Engineer: The target is a bacterial type II toxin-antitoxin system antitoxin of the MqsA family: MKNNYGDCMYCGGHILEKHDRVDYRYHGQLFIMENVPTGICTQCGEKFLTAKISKKLEKEASKCHKPSKMVAIPVISIAA

The starting binder is this nanobody: QVQLQESGGGLVQAGGSLRLSCAASGRTDSINIMGWFRQAPGKEREFVAAIFWRGGSTNYADSVKGRFTISRDNAKNTVYLQMNSLKPEDTAVYYCAALAEGYSGYYTPYWGQGTQVTVSS

Predicted starting complex, target first:
Amino acid sequence: MKNNYGDCMYCGGHILEKHDRVDYRYHGQLFIMENVPTGICTQCGEKFLTAKISKKLEKEASKCHKPSKMVAIPVISIAA
Amino acid sequence: QVQLQESGGGLVQAGGSLRLSCAASGRTDSINIMGWFRQAPGKEREFVAAIFWRGGSTNYADSVKGRFTISRDNAKNTVYLQMNSLKPEDTAVYYCAALAEGYSGYYTPYWGQGTQVTVSS
């Protein structure tokens, strides 16, 4: 398997790939994307998404017609 | 959406010098850092040098400090790696890399195709 991240350019630490949940906003709509391959630096904690995965998330959000589930999200208005 | 094109690789004798260039195109306004990695046969890709777009600070792997210098031409969206006092162990494919601001809280790496540097003894 190819390492698509290399070492962290911020701190030189090792980047591990893990599958994570991403709260993804597309054209004003909020999606929860599960099982997303992400990179996380073990030394400084910076997070990475490859261009390939970023394009996949955008594509899935743009054509979402059958989500695996729906969740309710509270909306709270803050008085000025 | 960022494309990177390296140039400047080649064959050089130990003690010699090479300068690598990497031109960025596409959505370059989102680039935060550019730099170089290298991969020798049978080894993992390792960090070489990086330069931050804000402030221009630089970072180098210990194995190249004092021999390699990274610099940037802001007008051309181009970074350079000046490699001096080259050693056979510097032989590798050198990859240009850029980190762009990606989706909120994430950075997106982009990679060039690589350029071969061979240092003969």
């Amino acid at each position: 398997m190819k390492n698509n991240y290399g070492d962290c350019m911020y701190c030189g630490g090792h980047i591990l790939e893990k599958h994570d949940r991403v709260d993804y906003r597309y054209h004003g709509q909020l999606f929860i994307m599960e099982n997303v391959p992400t990179g996380i630096c073990t030394q400084c904690g910076e997070k990475f998404l490859t261009a390939k995965i970023s394009k996949k998330l955008e594509k899935e959000a743009s054509k979402c017609h059958k989500p695996s589930k729906m969740v309710a999200i509270p909306v709270i208005s803050i008085a000025a | 959406q960022v494309q990177l094109q390296e140039s400047g690789g080649g064959l050089v004798q130990a003690g010699g010098s090479l300068r690598l260039s990497c031109a960025a195109s596409g959505r370059t306004d989102s680039i935060n850092i550019m730099g170089w990695f290298r991969q020798a046969p049978g080894k993992e890709r390792e960090f070489v040098a990086a330069i931050f777009w804000r402030g221009g600070s630089t970072n180098y792997a210990d194995s190249v400090k004092g021999r390699f210098t990274i610099s940037r031409d802001n007008a051309k969206n181009t970074v350079y790696l000046q490699m001096n006092s080259l050693k056979p162990e510097d032989t590798a494919v050198y990859y240009c890399a850029a980190l762009a601001e990606g989706y909120s809280g994430y950075y997106t790496p982009y990679w060039g195709q690589g350029t071969q540097v061979t240092v003969s003894s």

How does it sit?

Analyst: All structures and binding effects here are computed, not measured. With each chain numbered sequentially, the binder's CDR3 runs along the target's Lys47–Leu49 strand, pairing backbones through Tyr107, and also reaches target Val22–Arg25 and Ala51. Binder Ile33, Phe37, Phe52 and Leu99 gather around the target's Met9–Tyr10 loop, while framework Trp111 meets target Asn4–Gly6.

Engineer: What does the substitution I33A in CDR1 do?

Analyst: Computed binding is about unchanged, so the starting design remains the incumbent, our best so far. Ile33 rests against target Met9 and Tyr10, whereas alanine only grazes Met9. Contacts shift elsewhere, and the larger side chain seems dispensable here.

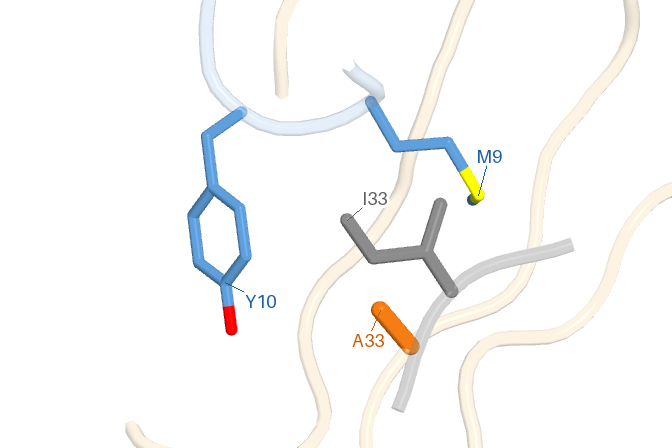
I33A beside Met9 and Tyr10, with the old side chain gray, the new one orange and target residues blue. In every panel, a dashed line is a polar contact in that particular model; the description keeps to bonds found in a majority of the models.

Engineer: And Y106V, in CDR3?

Analyst: It is predicted to weaken binding sharply. Tyr106 spans target Val22, Thr38 and Lys47–Leu49, and the valine variant cannot be placed reliably. The loop, as it stands, may depend on that ring's reach.

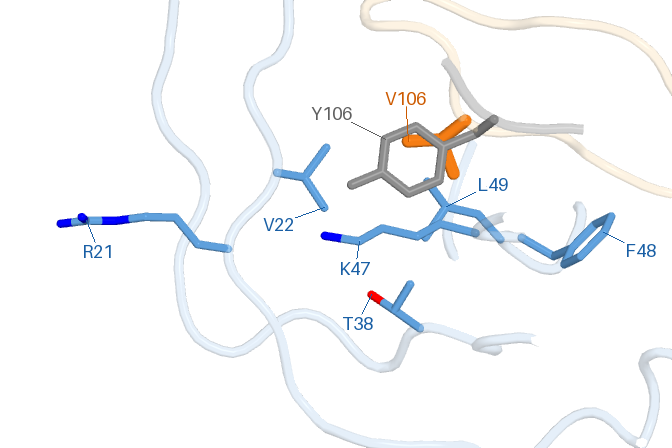
Y106V with target Val22, Thr38, Lys47, Phe48 and Leu49.

Engineer: Suppose Y103W accompanies Y106V.

Analyst: The predicted effect is strongly negative. Tyr103 lies along target Val22–Tyr24 and hydrogen-bonds to the backbone of Asp23 and Arg25. The pair yields no trustworthy pose, so tryptophan offers no rescue, though its own effect is unclear.

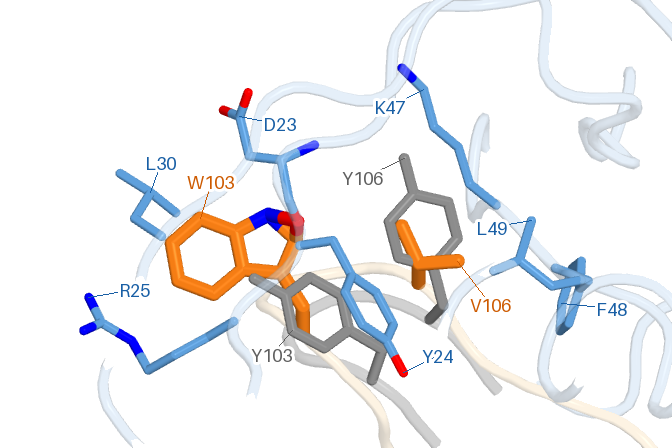
Y103W and Y106V with target Asp23–Arg25 and Lys47–Leu49.

Engineer: What about Y110L, late in CDR3?

Analyst: Computed binding goes down. Tyr110 covers Ala51 in the target's helix, and with leucine the pose is uncertain. A flat ring may cover that small residue better than a branched chain does.

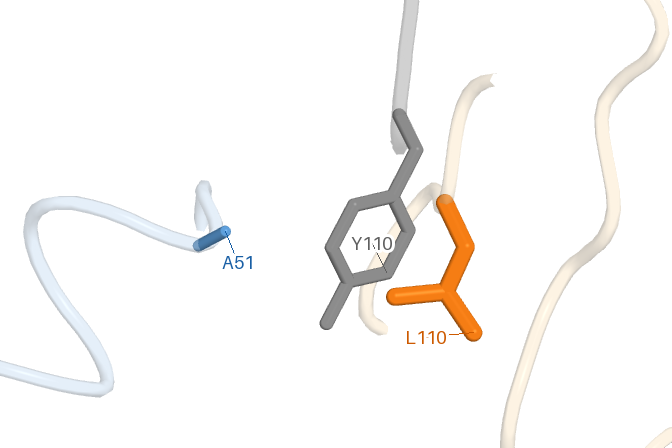
Y110L beside target Ala51.

Engineer: How does its neighbour respond to P109V?

Analyst: Computed binding goes up, making this the incumbent. Pro109 hardly meets the target, but Val109 sits against target Phe48 and forms backbone hydrogen bonds with Leu49 and Ala51. Valine supplies the backbone NH that proline lacks and suits an extended strand, which probably helps. Binder Thr108 also gains a hydrogen bond to target Ser54, while binder Tyr103 lets go of Val22 and Asp23.

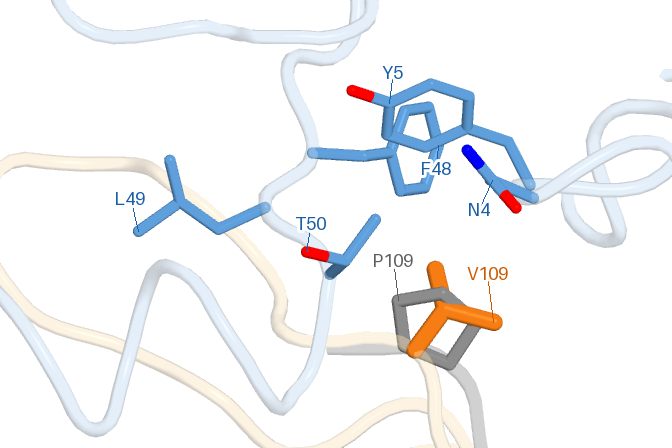
P109V with target Tyr5, Phe48, Leu49 and Thr50.

Engineer: From there, what about G35Y in CDR1 with Y107F in CDR3?

Analyst: Together they are predicted to weaken binding greatly. Gly35 just brushes target Met9, and Tyr107 hydrogen-bonds to target Tyr10. The variant has no dependable pose. Crowding at 35 or the missing hydroxyl at 107 could contribute, but this trial cannot separate them.

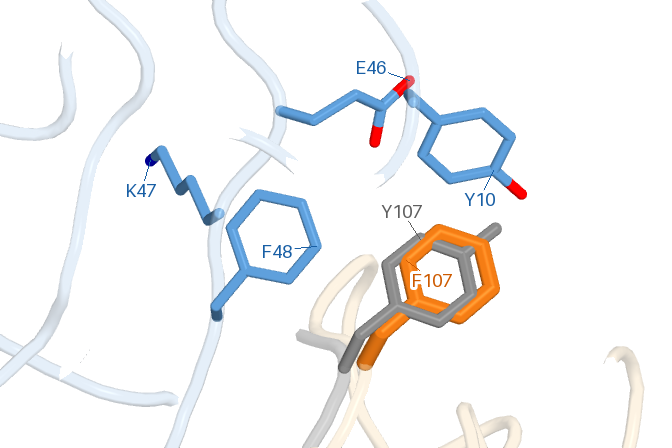
Y107F with target Tyr10, Glu46, Lys47 and Phe48.

Engineer: What happens with Y103F?

Analyst: The predicted effect is neutral, and the incumbent stays. Either ring leans on target Tyr24, so the hydroxyl appears to add little.

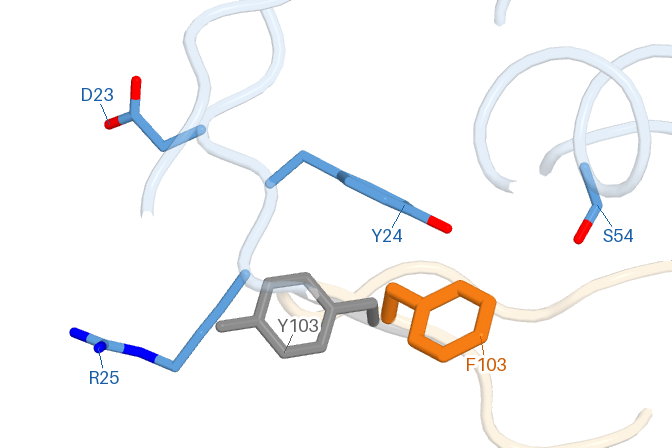
Y103F with target Asp23, Tyr24 and Arg25.

Engineer: And I33A combined with T108K in CDR3?

Analyst: Computed binding goes down steeply. Lys108 still touches target Ser54 but lacks threonine's hydrogen bond to it and its contact with Ala51. Ala33 again only skims Met9. Since I33A was neutral earlier, lysine is the likelier cause, though it is not tested alone.

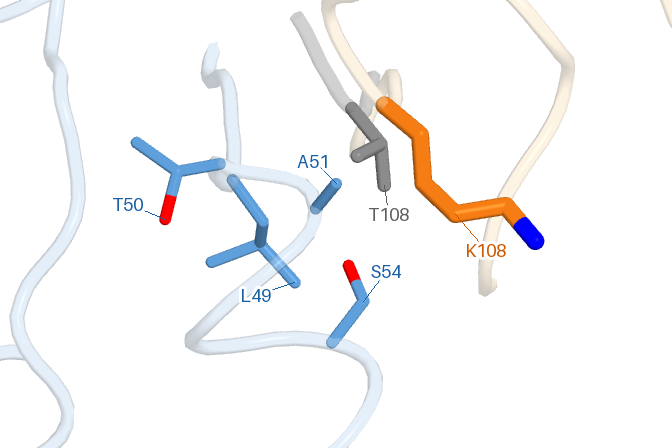
T108K with target Leu49, Thr50, Ala51 and Ser54.

Engineer: What does G35E do by itself?

Analyst: Its predicted effect is heavily negative, and no reliable pose emerges. Glycine leaves space beside target Met9, and glutamate probably pushes both bulk and charge against that nonpolar side chain.

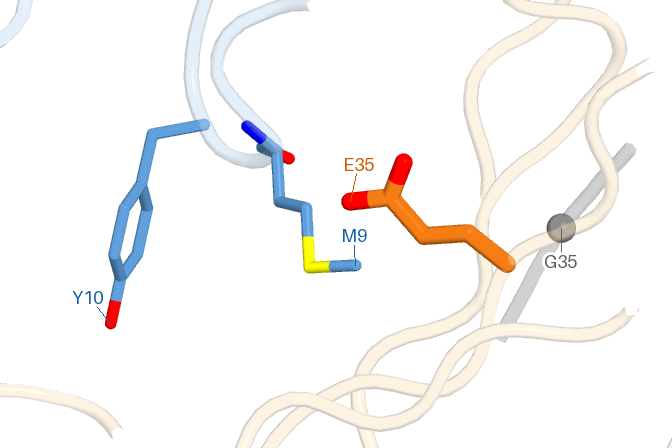
G35E near target Met9 and Tyr10.

Engineer: How about I33Y with F52L in CDR2?

Analyst: The pair is predicted to weaken binding. Position 33 moves from target Met9 to Tyr10, while Leu52 loses the contact Phe52 makes with Tyr10, as does binder Leu99. The new ring may disturb the packing there, but either substitution could be responsible.

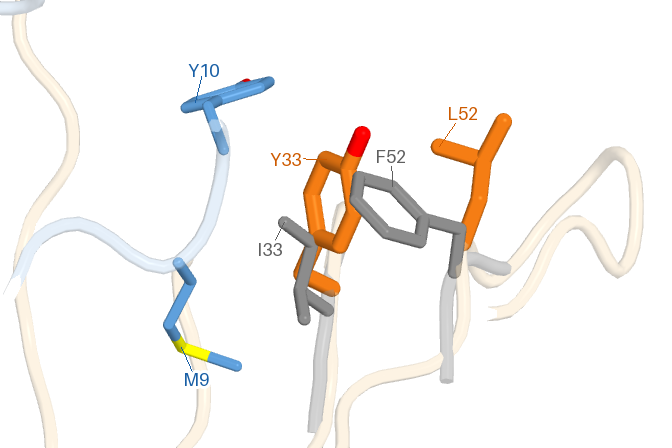
I33Y and F52L with target Met9 and Tyr10.

Engineer: What follows from V109S?

Analyst: Computed binding goes down a long way. Serine keeps the backbone bonds to target Leu49 and Ala51 but loses valine's contact with Phe48. Backbone pairing alone therefore seems insufficient, and a nonpolar side chain against that ring appears to matter.

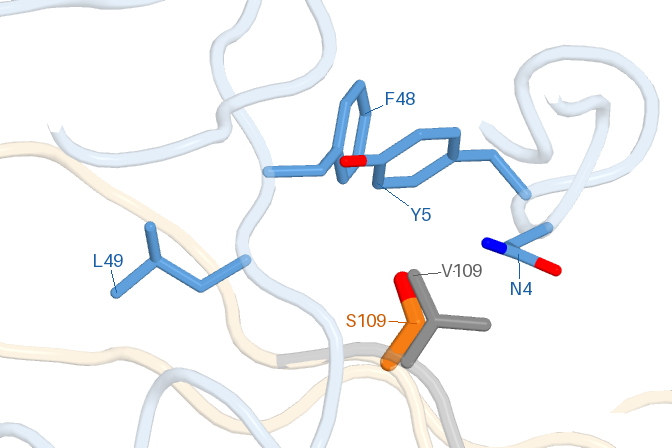
V109S with target Tyr5, Phe48 and Leu49.

Engineer: And Y103S together with Y107I?

Analyst: The predicted effect is positive, and both enter the incumbent. Ser103 trades contact with target Tyr24 for a hydrogen bond to Arg25's backbone, and binder Ser104 takes over against Tyr24. Ile107 gives up target Tyr10, lies against Glu46 and Phe48, and keeps the backbone pairing with Lys47 and Leu49. Isoleucine's preference for strands may help, but neither substitution can be credited separately.

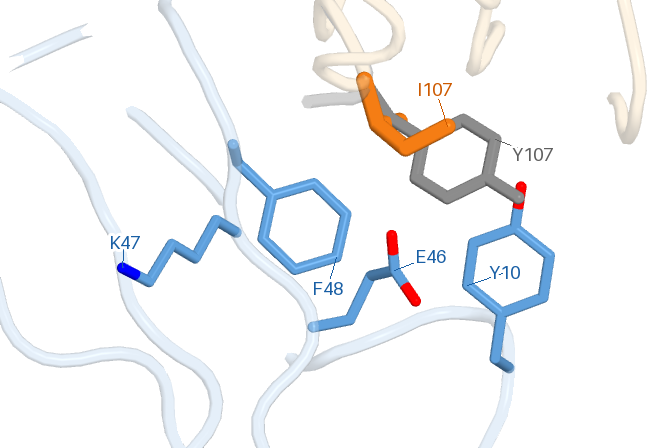
Y107I with target Tyr10, Glu46, Lys47 and Phe48.

Engineer: On that design, what do G35W and F52L do?

Analyst: They are predicted to weaken binding severely, leaving the pose unresolved. Gly35 borders target Met9, and Phe52 touches Tyr10. Every variant with a side chain at 35 has fared badly, which suggests crowding, although this pair does not isolate it.

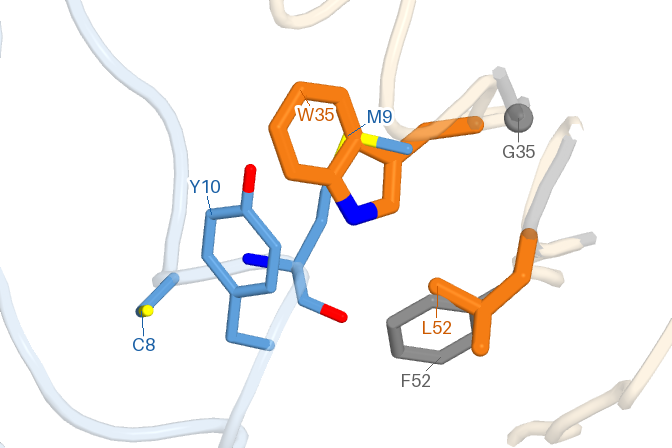
G35W and F52L, laid onto the earlier design's pose, with target Cys8, Met9 and Tyr10.

Engineer: What about I33W?

Analyst: Computed binding goes down markedly. Tryptophan reaches target Tyr10 as well as Met9, while binder Val109 loses contact with target Tyr5. The contacts do not readily explain so large a drop; the bulky ring may strain the fit.

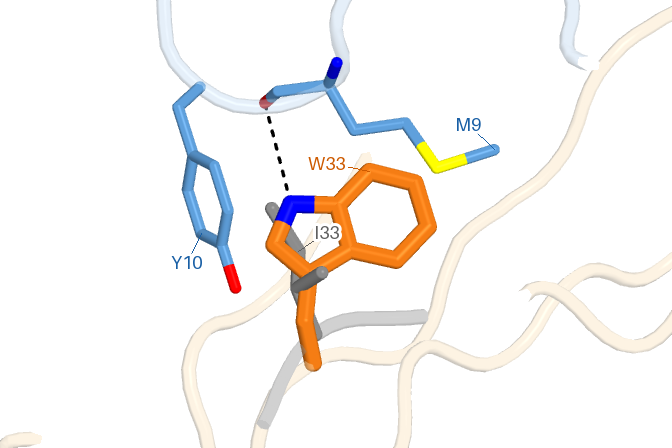
I33W beside target Met9 and Tyr10.

Engineer: And F52L alone?

Analyst: Predicted binding holds about level, so the incumbent stays. Leucine makes no lasting target contact, but binder Ile33 now reaches Tyr10, perhaps compensating. That points toward the substitutions at 33 and 35 as the trouble in the earlier pairs.

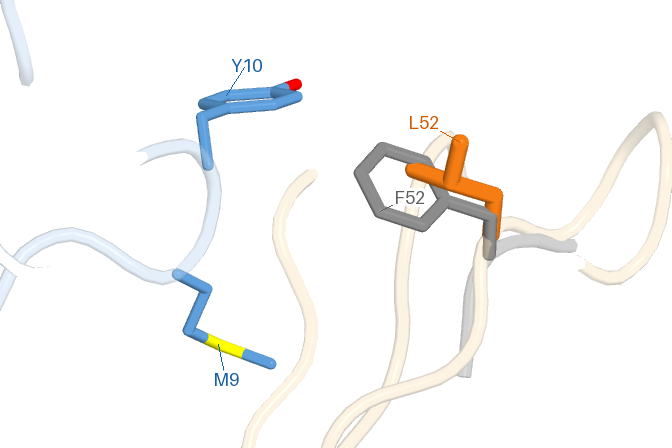
F52L with target Met9 and Tyr10.

Engineer: What does L99K do in CDR3?

Analyst: The predicted effect is strongly negative. Leu99 nestles among target Met9, Tyr10 and Phe48, and the lysine variant finds no convincing pose. Burying a long, charged side chain there is probably costly.

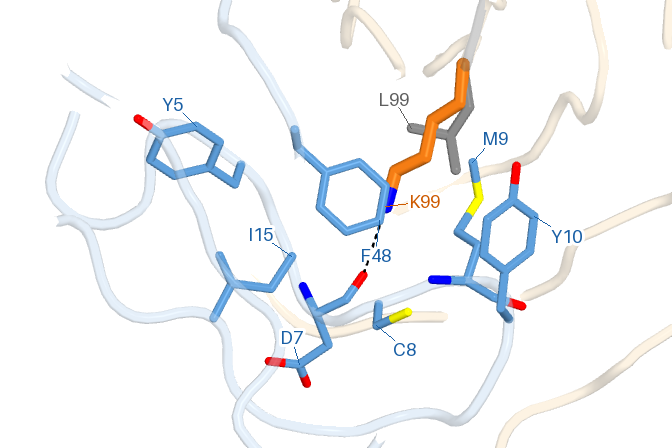
L99K with target Tyr5, Met9, Tyr10 and Phe48.

Engineer: And L99N at the same position?

Analyst: Computed binding hardly moves, and the incumbent keeps leucine. Asparagine retains target Met9 and Tyr10 but not Phe48, while binder Phe47 and Ala50 close in on Met9. The site apparently tolerates polarity in a compact, uncharged residue.

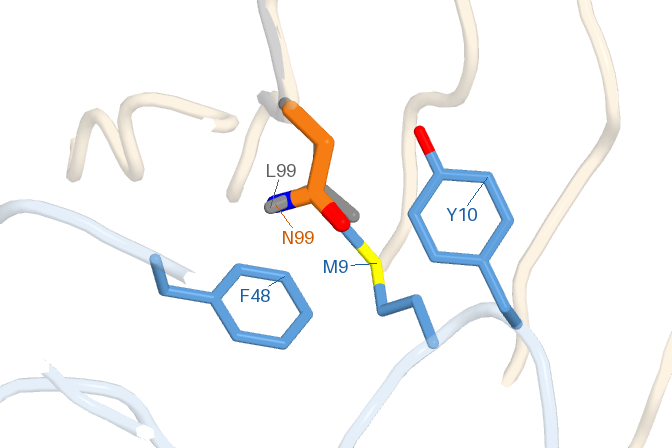
L99N with target Met9, Tyr10 and Phe48.

Engineer: How does I107R fare?

Analyst: The predicted effect is roughly nil, so isoleucine stays. Arginine gives up target Glu46, hydrogen-bonds to Tyr10, and preserves the Phe48 contact and backbone pairing. Those shared features may matter more than the side chain's identity.

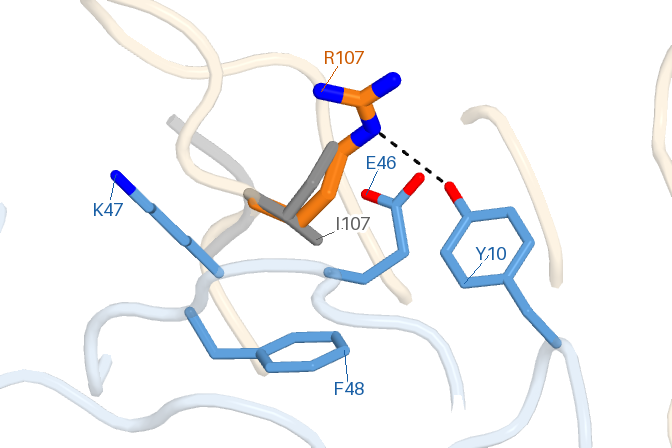
I107R with target Tyr10, Glu46, Lys47 and Phe48.

Engineer: What does Y106V do on this incumbent?

Analyst: Here it is predicted to strengthen binding, and it is kept. Tyr106 touches target Val22, Lys47 and Leu49, whereas valine settles against Tyr24 and Leu49. Binder Ser104 gains backbone pairing with target Arg25, although the hydrogen bonds from Ser103 to Arg25 and from Ile107 to Lys47 disappear. The same substitution was very damaging at the start, so the changes at 103, 107 and 109 probably let the loop sit in a way that suits valine.

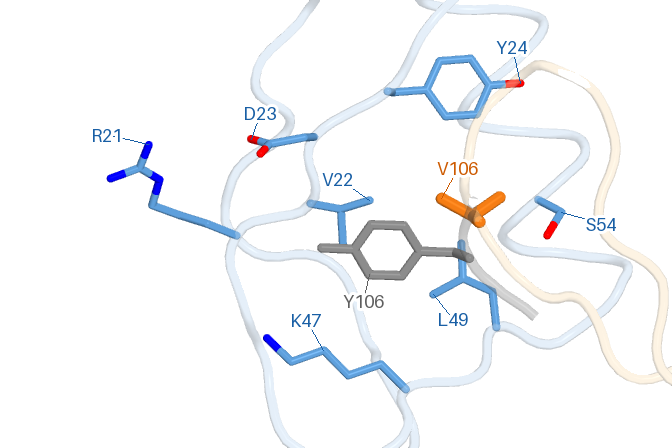
Y106V with target Val22, Tyr24, Lys47 and Leu49.

Engineer: Which design comes out best overall?

Analyst: The one carrying Y103S, Y106V, Y107I and P109V: QVQLQESGGGLVQAGGSLRLSCAASGRTDSINIMGWFRQAPGKEREFVAAIFWRGGSTNYADSVKGRFTISRDNAKNTVYLQMNSLKPEDTAVYYCAALAEGSSGVITVYWGQGTQVTVSS

Its computed binding is far stronger than the starting design's, and its interface is predicted with confidence.

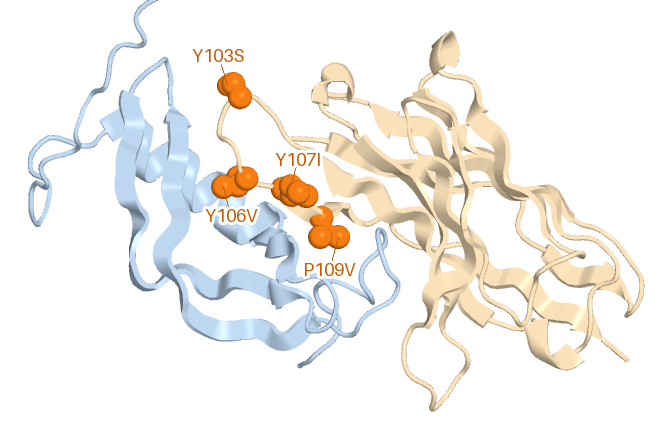
The whole final complex, with the target pale blue, the binder pale orange and side chains that differ from the start as orange spheres.

Engineer: So what does this target want from a binder?

Analyst: The predictions favor a strand-like CDR3 that pairs its backbone with target Leu49 and Arg25. At binder position 109 they favor valine, offering both a backbone NH and a nonpolar contact with target Phe48, over proline or serine. Position 107 accepts isoleucine or arginine against the same ring. Valine at 106 suits target Tyr24 and Leu49, but is favored only alongside Ser103, Ile107 and Val109. Thr108 and Tyr110 are worth keeping against the helix at Ala51 and Ser54.

Around target Met9 and Tyr10, the predictions favor a modest side chain at binder 33, glycine at 35 and a compact, uncharged residue at 99, while 52 accepts phenylalanine or leucine. Framework Phe37 and Trp111 stay in contact throughout the confidently modelled start and finish, though neither is varied. Avoid large rings at 33, bulk or charge at 35, lysine at 99 and probably at 108, and leucine at 110.